Client: The target is an HxlR family DNA-binding transcriptional regulator from Amycolatopsis, with this sequence: MRSTIDLLGRRWTLRIIWELSSSPAGFREMQRRCGNMSSSVLSSRLTELIGARLVAGDAGRYRLTPLGEELVRALQPLQEWNAKWEDELHA

The starting design is a 64-residue minibinder: MSRKERVEIIIRLVKEFLKENGLKPVSSRKIEIAINEAEAQAEEEGLTRGLLGILILVKALQMQ

Computed backbone of the complex, before any changes:
Amino acid sequence: MRSTIDLLGRRWTLRIIWELSSSPAGFREMQRRCGNMSSSVLSSRLTELIGARLVAGDAGRYRLTPLGEELVRALQPLQEWNAKWEDELHA
Amino acid sequence: MSRKERVEIIIRLVKEFLKENGLKPVSSRKIEIAINEAEAQAEEEGLTRGLLGILILVKALQMQ
């Protein structure tokens, strides 16, 4: 079983998590939001995220679980770190 | 600013983050690999700069 860090680094995982943090979406809507992601990749990532209890699917729509929302909040200090490095890159 | 200069800034900031949070250090070479991998992934996925930075740290942590 992969750790949470390994999952977060996997292709499209962060993009999917952040899109769902904005609003729930169906499968085709997620593909449109993400652009050039294939159906097989999206299906695999959703399966992994559901198995990790970070995403839930209901009636063809996907959303973050409470645990998934906690993960997004737990990443906030890293987003603040990013703002610092963006400031330095533009200095 | 050149890419080399940008990479050097990111390496320093990653090392500072690791130290400030009591995490095991990661060598500059490993952080540079993490940066290259994260940038390629972010370009393909259309990640924002905020998500790019998170991905860089995630990949650097994977290399501890």
């Amino acid at each position: 079983m992969r750790s949470t860090i390994d999952l977060l680094g996997r292709r499209w995982t962060l993009r999917i998590i952040w899109e769902l943090s904005s609003s729930p979406a169906g499968f085709r809507e997620m593909q449109r939001r993400c652009g050039n992601m294939s159906s097989s990749v999206l299906s695999s990532r959703l399966t992994e995220l559901i198995g990790a209890r970070l995403v839930a699917g209901d009636a063809g729509r996907y959303r973050l679980t409470p645990l998934g929302e906690e993960l997004v909040r737990a990443l906030q200090p890293l987003q603040e770190w990013n703002a610092k490095w963006e400031d330095e890159l533009h200095a | 600013m050149s890419r080399k200069e940008r990479v050097e800034i990111i390496i320093r900031l990653v090392k500072e983050f690791l130290k400030e949070n009591g995490l095991k250090p990661v060598s500059s070479r490993k952080i540079e690999i993490a940066i290259n991998e994260a940038e390629a992934q972010a370009e393909e996925e259309g990640l924002t700069r905020g998500l790019l930075g998170i991905l860089i740290l995630v990949k650097a942590l994977q290399m501890q």

How does it sit on the target?

Consultant: All the structures and binding effects here are computed predictions, with no laboratory measurement behind them. The binder's first helix lies along the target's Trp81, Trp85, Glu88 and Leu89. Its second helix meets the target loop around Arg11 and Trp12, and its third covers a largely hydrophobic surface that includes target Ile5, Leu14 and Leu78. This design is our first baseline.

Client: What does R6Q do in the binder's first helix?

Consultant: Predicted binding is about the same. Gln6 rests against target Leu89 as Arg6 does, so that contact seems not to need a positive charge.

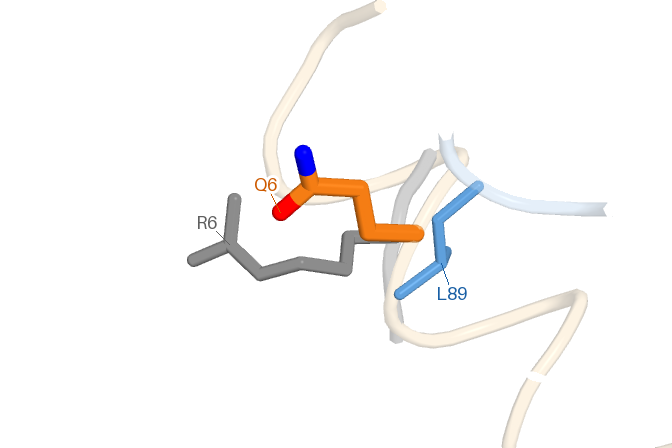
R6Q beside target Leu89, with the old side chain in gray, the new one in orange and target residues in blue. Only one of the repeated predictions is pictured each time, with dashes for its possible hydrogen bonds; the text follows the consensus of the predictions, so the two can differ.

Client: And L61I, in the third helix?

Consultant: This variant is expected to bind much like the baseline. Leucine and isoleucine branch differently, but both offer a hydrophobic surface to target Ile5.

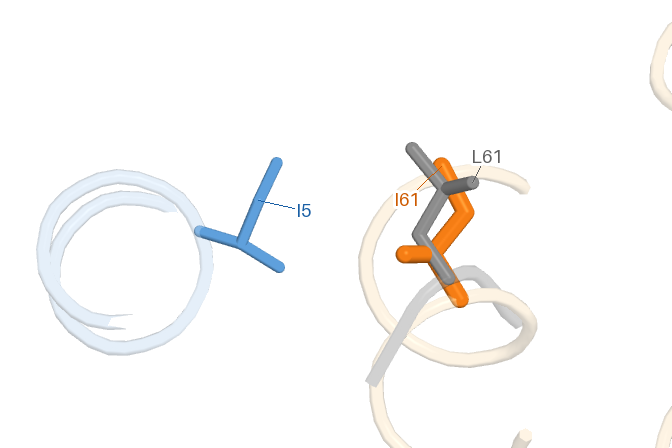
L61I next to target Ile5.

Client: What about L55H, in the same helix?

Consultant: It is expected to be a weaker binder. His55 still meets target Leu14, but binder Ile54 no longer does. Binder Gln41 also loses its hydrogen bond to the target's Gly9 backbone, and binder Arg49 leaves target Glu86. A polar ring probably suits this hydrophobic patch less well than leucine.

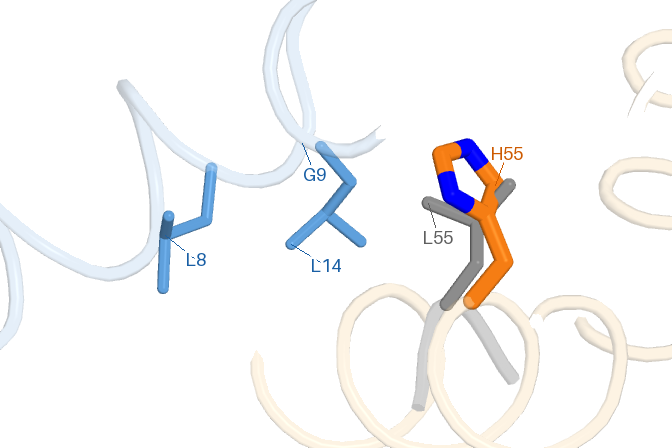
L55H with target Leu8, Gly9 and Leu14.

Client: How does E45L fare, in the second helix?

Consultant: A weaker binder is expected. Glu45 lies against target Arg11 and Trp12, hydrogen bonds to the Trp12 backbone, and uses its own backbone to bond with target Arg15. The leucine variant cannot be placed reliably, so its contacts offer no explanation.

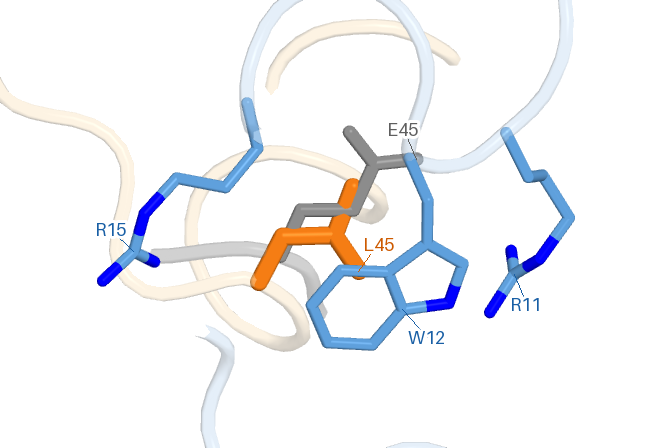
E45L with target Arg11, Trp12 and Arg15.

Client: And its neighbor, E44L?

Consultant: Expected binding is essentially unchanged. Glu44's salt bridge to target Arg11 disappears, and Leu44 only grazes the target, suggesting that this bridge contributes little.

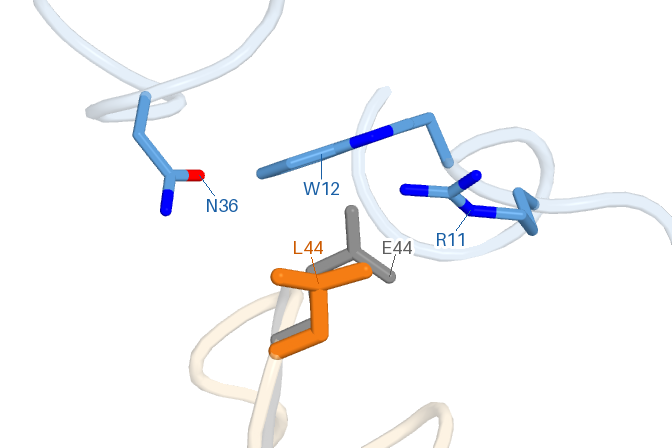
E44L near target Arg11, Trp12 and Asn36.

Client: What happens with E45R?

Consultant: The variant is expected to be a weaker binder. Glu45's contacts give way to an uncertain binding arrangement. Repulsion from target Arg11 and Arg15 is plausible, though no dependable structure shows it.

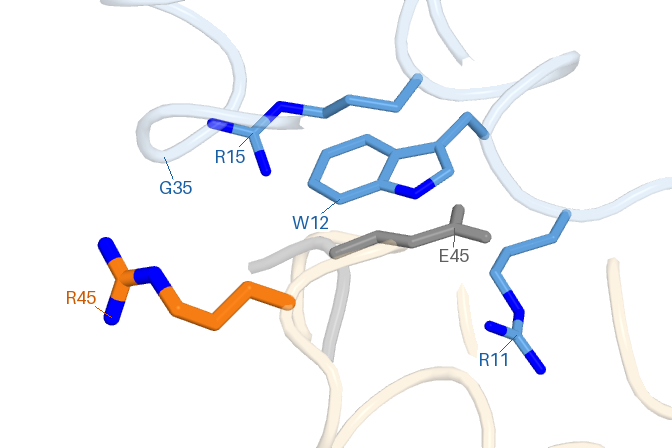
E45R with target Arg11, Trp12, Arg15 and Gly35.

Client: What does L61W do?

Consultant: It leaves predicted binding about level. Trp61 keeps leucine's contact with target Ile5. Elsewhere, binder Ile9 reaches target Glu88 and binder Arg49 forms a salt bridge with target Glu86, without evident benefit.

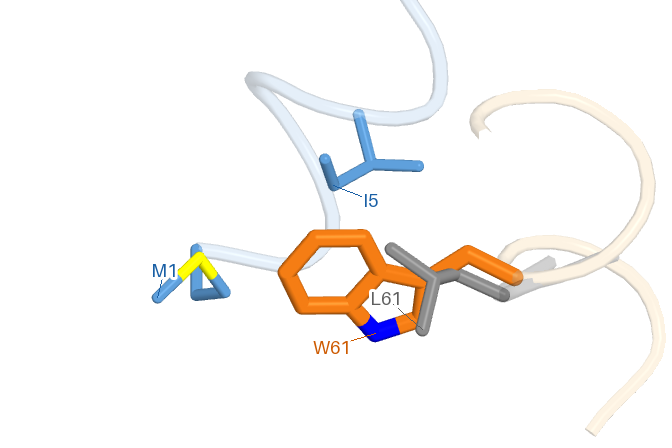
L61W beside target Met1 and Ile5.

Client: How about R12G, in the first helix?

Consultant: It is expected to bind about as well as the baseline. Glycine gives up Arg12's salt bridge to target Glu88, and binder Leu57 loses touch with target Trp81. Surface salt bridges often add little because water competes for both charges, which may apply here.

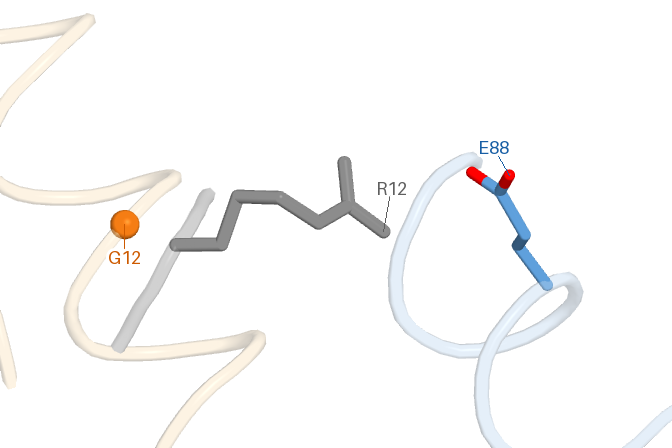
R12G opposite target Glu88.

Client: And I54T, in the third helix?

Consultant: No clear change in binding is predicted. Ile54 nestles against target Leu14, Leu78 and Gln79. Thr54 keeps the Leu14 contact and hydrogen bonds to target Gln79 and Asn82, so polar bonds may make up for the lost packing.

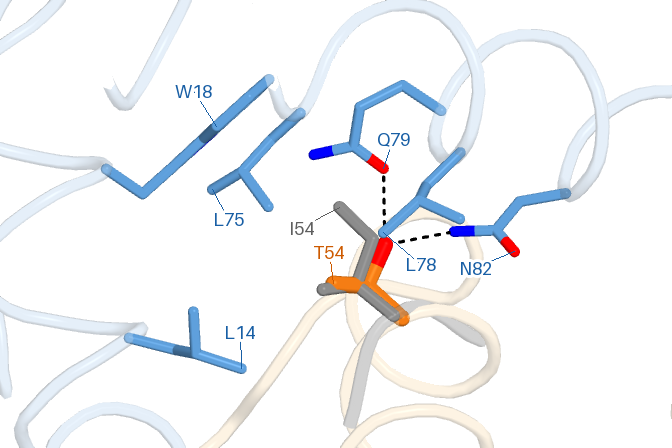
I54T among target Leu14, Trp18, Leu75, Leu78, Gln79 and Asn82.

Client: What about I54W?

Consultant: That one is expected to be a weaker binder. Trp54 keeps isoleucine's partners, adds target Trp18 and Leu75, and bonds through its backbone to target Asn82. Binder Gly46 and Gly50 also gain backbone hydrogen bonds, but binder Gln62 loses its bond to the target's Ile5 backbone. The bulky ring may shift how the helix sits, so extra contacts need not mean a better fit.

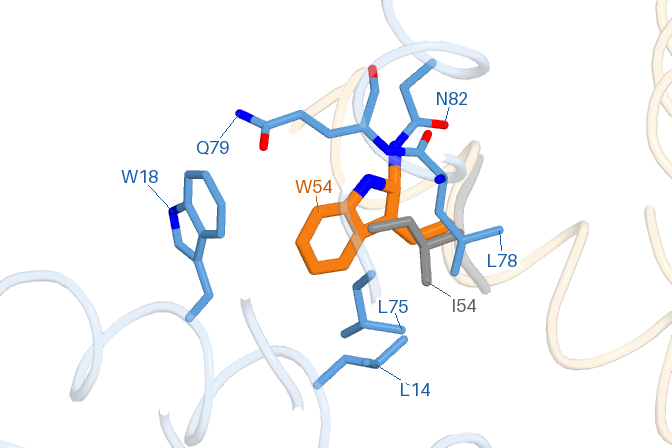
I54W among target Leu14, Trp18, Leu75, Leu78, Gln79 and Asn82.

Client: What comes of E16D, in the first helix?

Consultant: Modelled binding stays about the same. Neither acidic side chain holds a lasting contact with the target. The baseline is still the starting design.

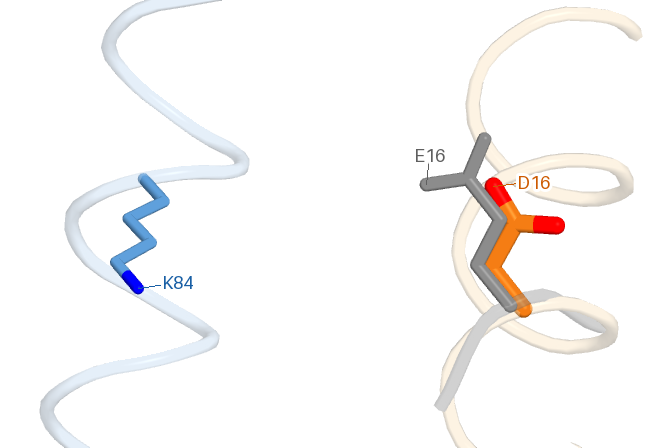
E16D with target Lys84.

Client: And G53A, in the third helix?

Consultant: This variant is expected to be a much stronger binder, and it becomes the baseline. Gly53 hardly reaches target Trp81, Asn82 and Trp85, whereas Ala53 presses against Asn82 and Trp85. Binder Arg49 gains a salt bridge to target Glu86, while binder Leu52 loses contact with Trp85. The added methyl group probably fills a small gap, and alanine may also steady the helix, since it favors that shape more than glycine does.

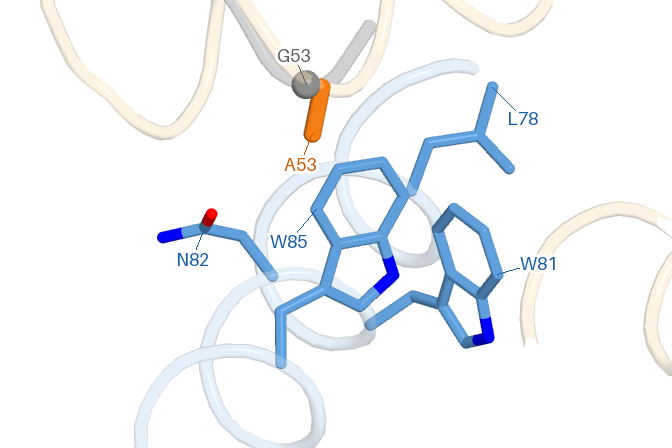
G53A with target Leu78, Trp81, Asn82 and Trp85.

Client: With Ala53 in place, what does M1P do?

Consultant: Binding is expected to be similar. At the binder's tip, proline touches target Leu89 as methionine does. Binder Leu13 picks up a contact with target Lys84, but the edit is not carried forward.

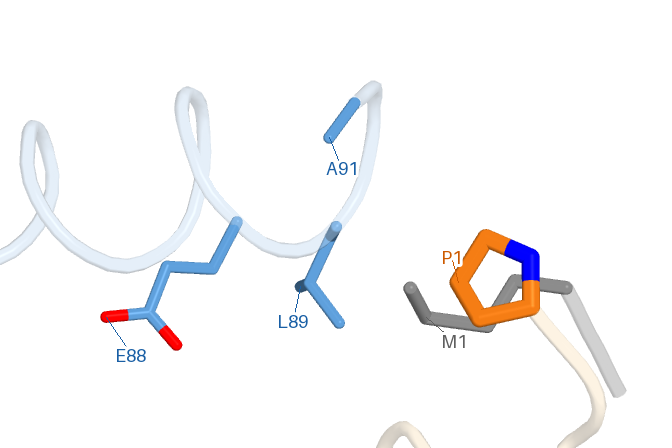
M1P near target Glu88, Leu89 and Ala91.

Client: How does L13H fare, in the first helix?

Consultant: It is expected to be a stronger binder, and the edit joins G53A in the baseline. Leu13 lies against target Trp81, Trp85 and Glu88. His13 gives up Trp81, stays against Trp85 and hydrogen bonds to Glu88. Histidine likely suits this boundary between aromatic and charged residues because its ring can both pack and donate a hydrogen bond.

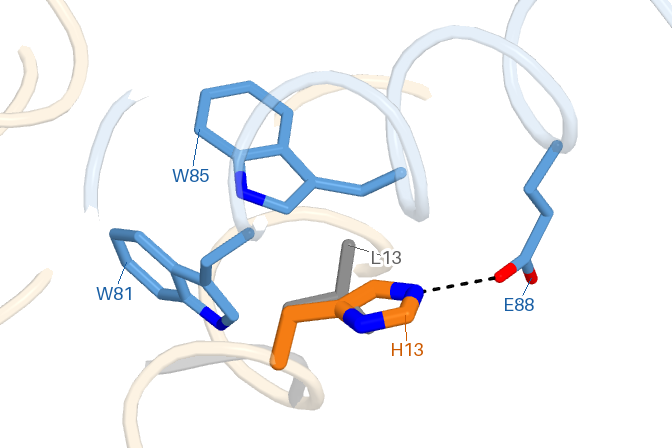
L13H with target Trp81, Trp85 and Glu88.

Client: What about E45W on that baseline?

Consultant: A much weaker binder is expected. Trp45 spreads over target Arg10, Arg11 and Trp12 and keeps the bond to target Arg15, but loses Glu45's hydrogen bond to the Trp12 backbone. Binder Gln41 loses its bonds to the backbone of target Gly9 and Arg10, and binder Ala53 loses the contact it makes with target Trp81 in this baseline. The large, uncharged ring seems to disturb the fit around the loop.

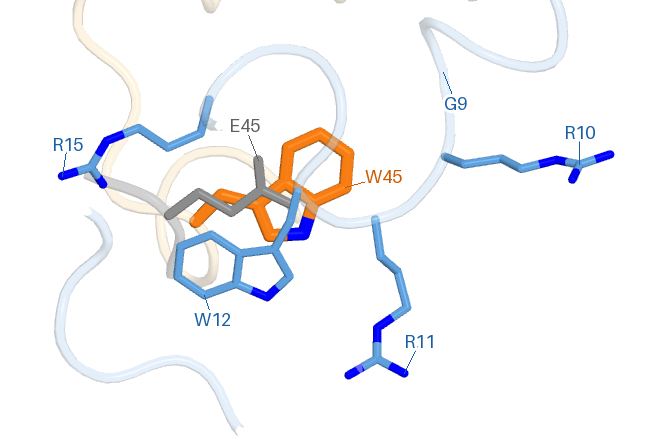
E45W with target Gly9, Arg10, Arg11, Trp12 and Arg15.

Client: And E45Y?

Consultant: This is expected to be a weaker binder, so Glu45 stays. Tyr45 preserves glutamate's contacts and also leans on target Arg15, which gains a hydrogen bond with the binder's Gly46 backbone. However, binder Gln41 loses its bond to target Arg10, and binder Ala53 parts from target Trp81. Every replacement at position 45 removes a negative charge near the target's arginines, which may be their shared cost.

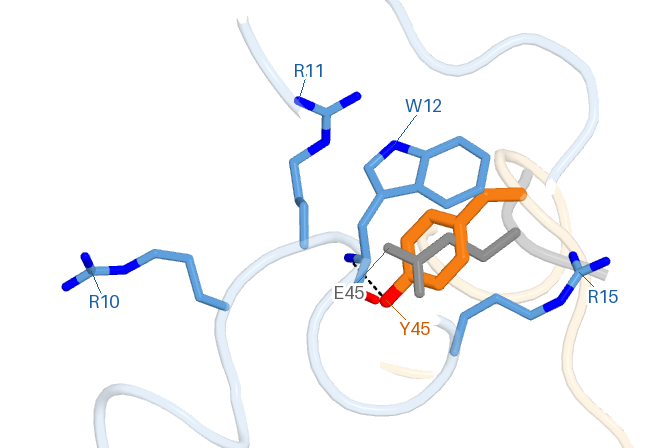
E45Y with target Arg10, Arg11, Trp12 and Arg15.

Client: Which design comes out best overall?

Consultant: The one carrying G53A+L13H. It is expected to be a much stronger binder than the starting design, and its interface is predicted with confidence. Its sequence is: MSRKERVEIIIRHVKEFLKENGLKPVSSRKIEIAINEAEAQAEEEGLTRGLLAILILVKALQMQ

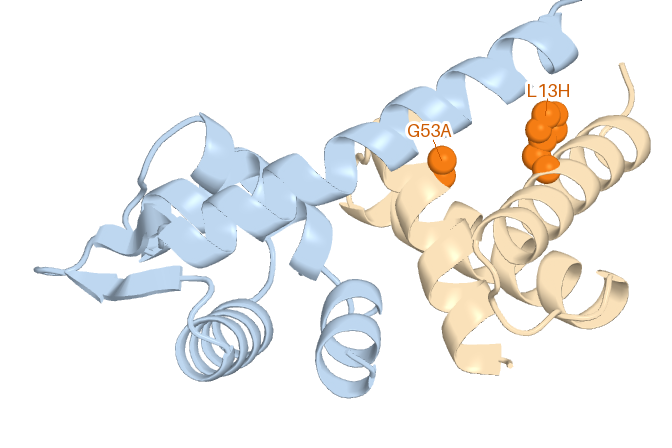
The whole final complex, with the target in pale blue, the binder in pale orange and the side chains of G53A+L13H as orange spheres.

Client: So what does this target want from a binder?

Consultant: The predictions favor a close fit against the target helix bearing Trp81 and Trp85. That means alanine at binder position 53 to sit snugly against it, and histidine at 13 to touch Trp85 while bonding to target Glu88. Binder Ile10, Val14, Phe17 and Leu57 supply the surrounding hydrophobic contacts, though no variant tests them.

At the target's arginine-bearing loop, they favor glutamate at binder position 45, with Gln41 bonded to the target backbone. Near target Leu14, they favor leucine at binder position 55 and a modest side chain at 54, either isoleucine or threonine. Binder positions 1, 6, 12, 16, 44 and 61 tolerate the edits tried, with no predicted gain.

The changes to avoid are histidine at 55, tryptophan at 54, and a hydrophobic, aromatic or positive replacement for Glu45.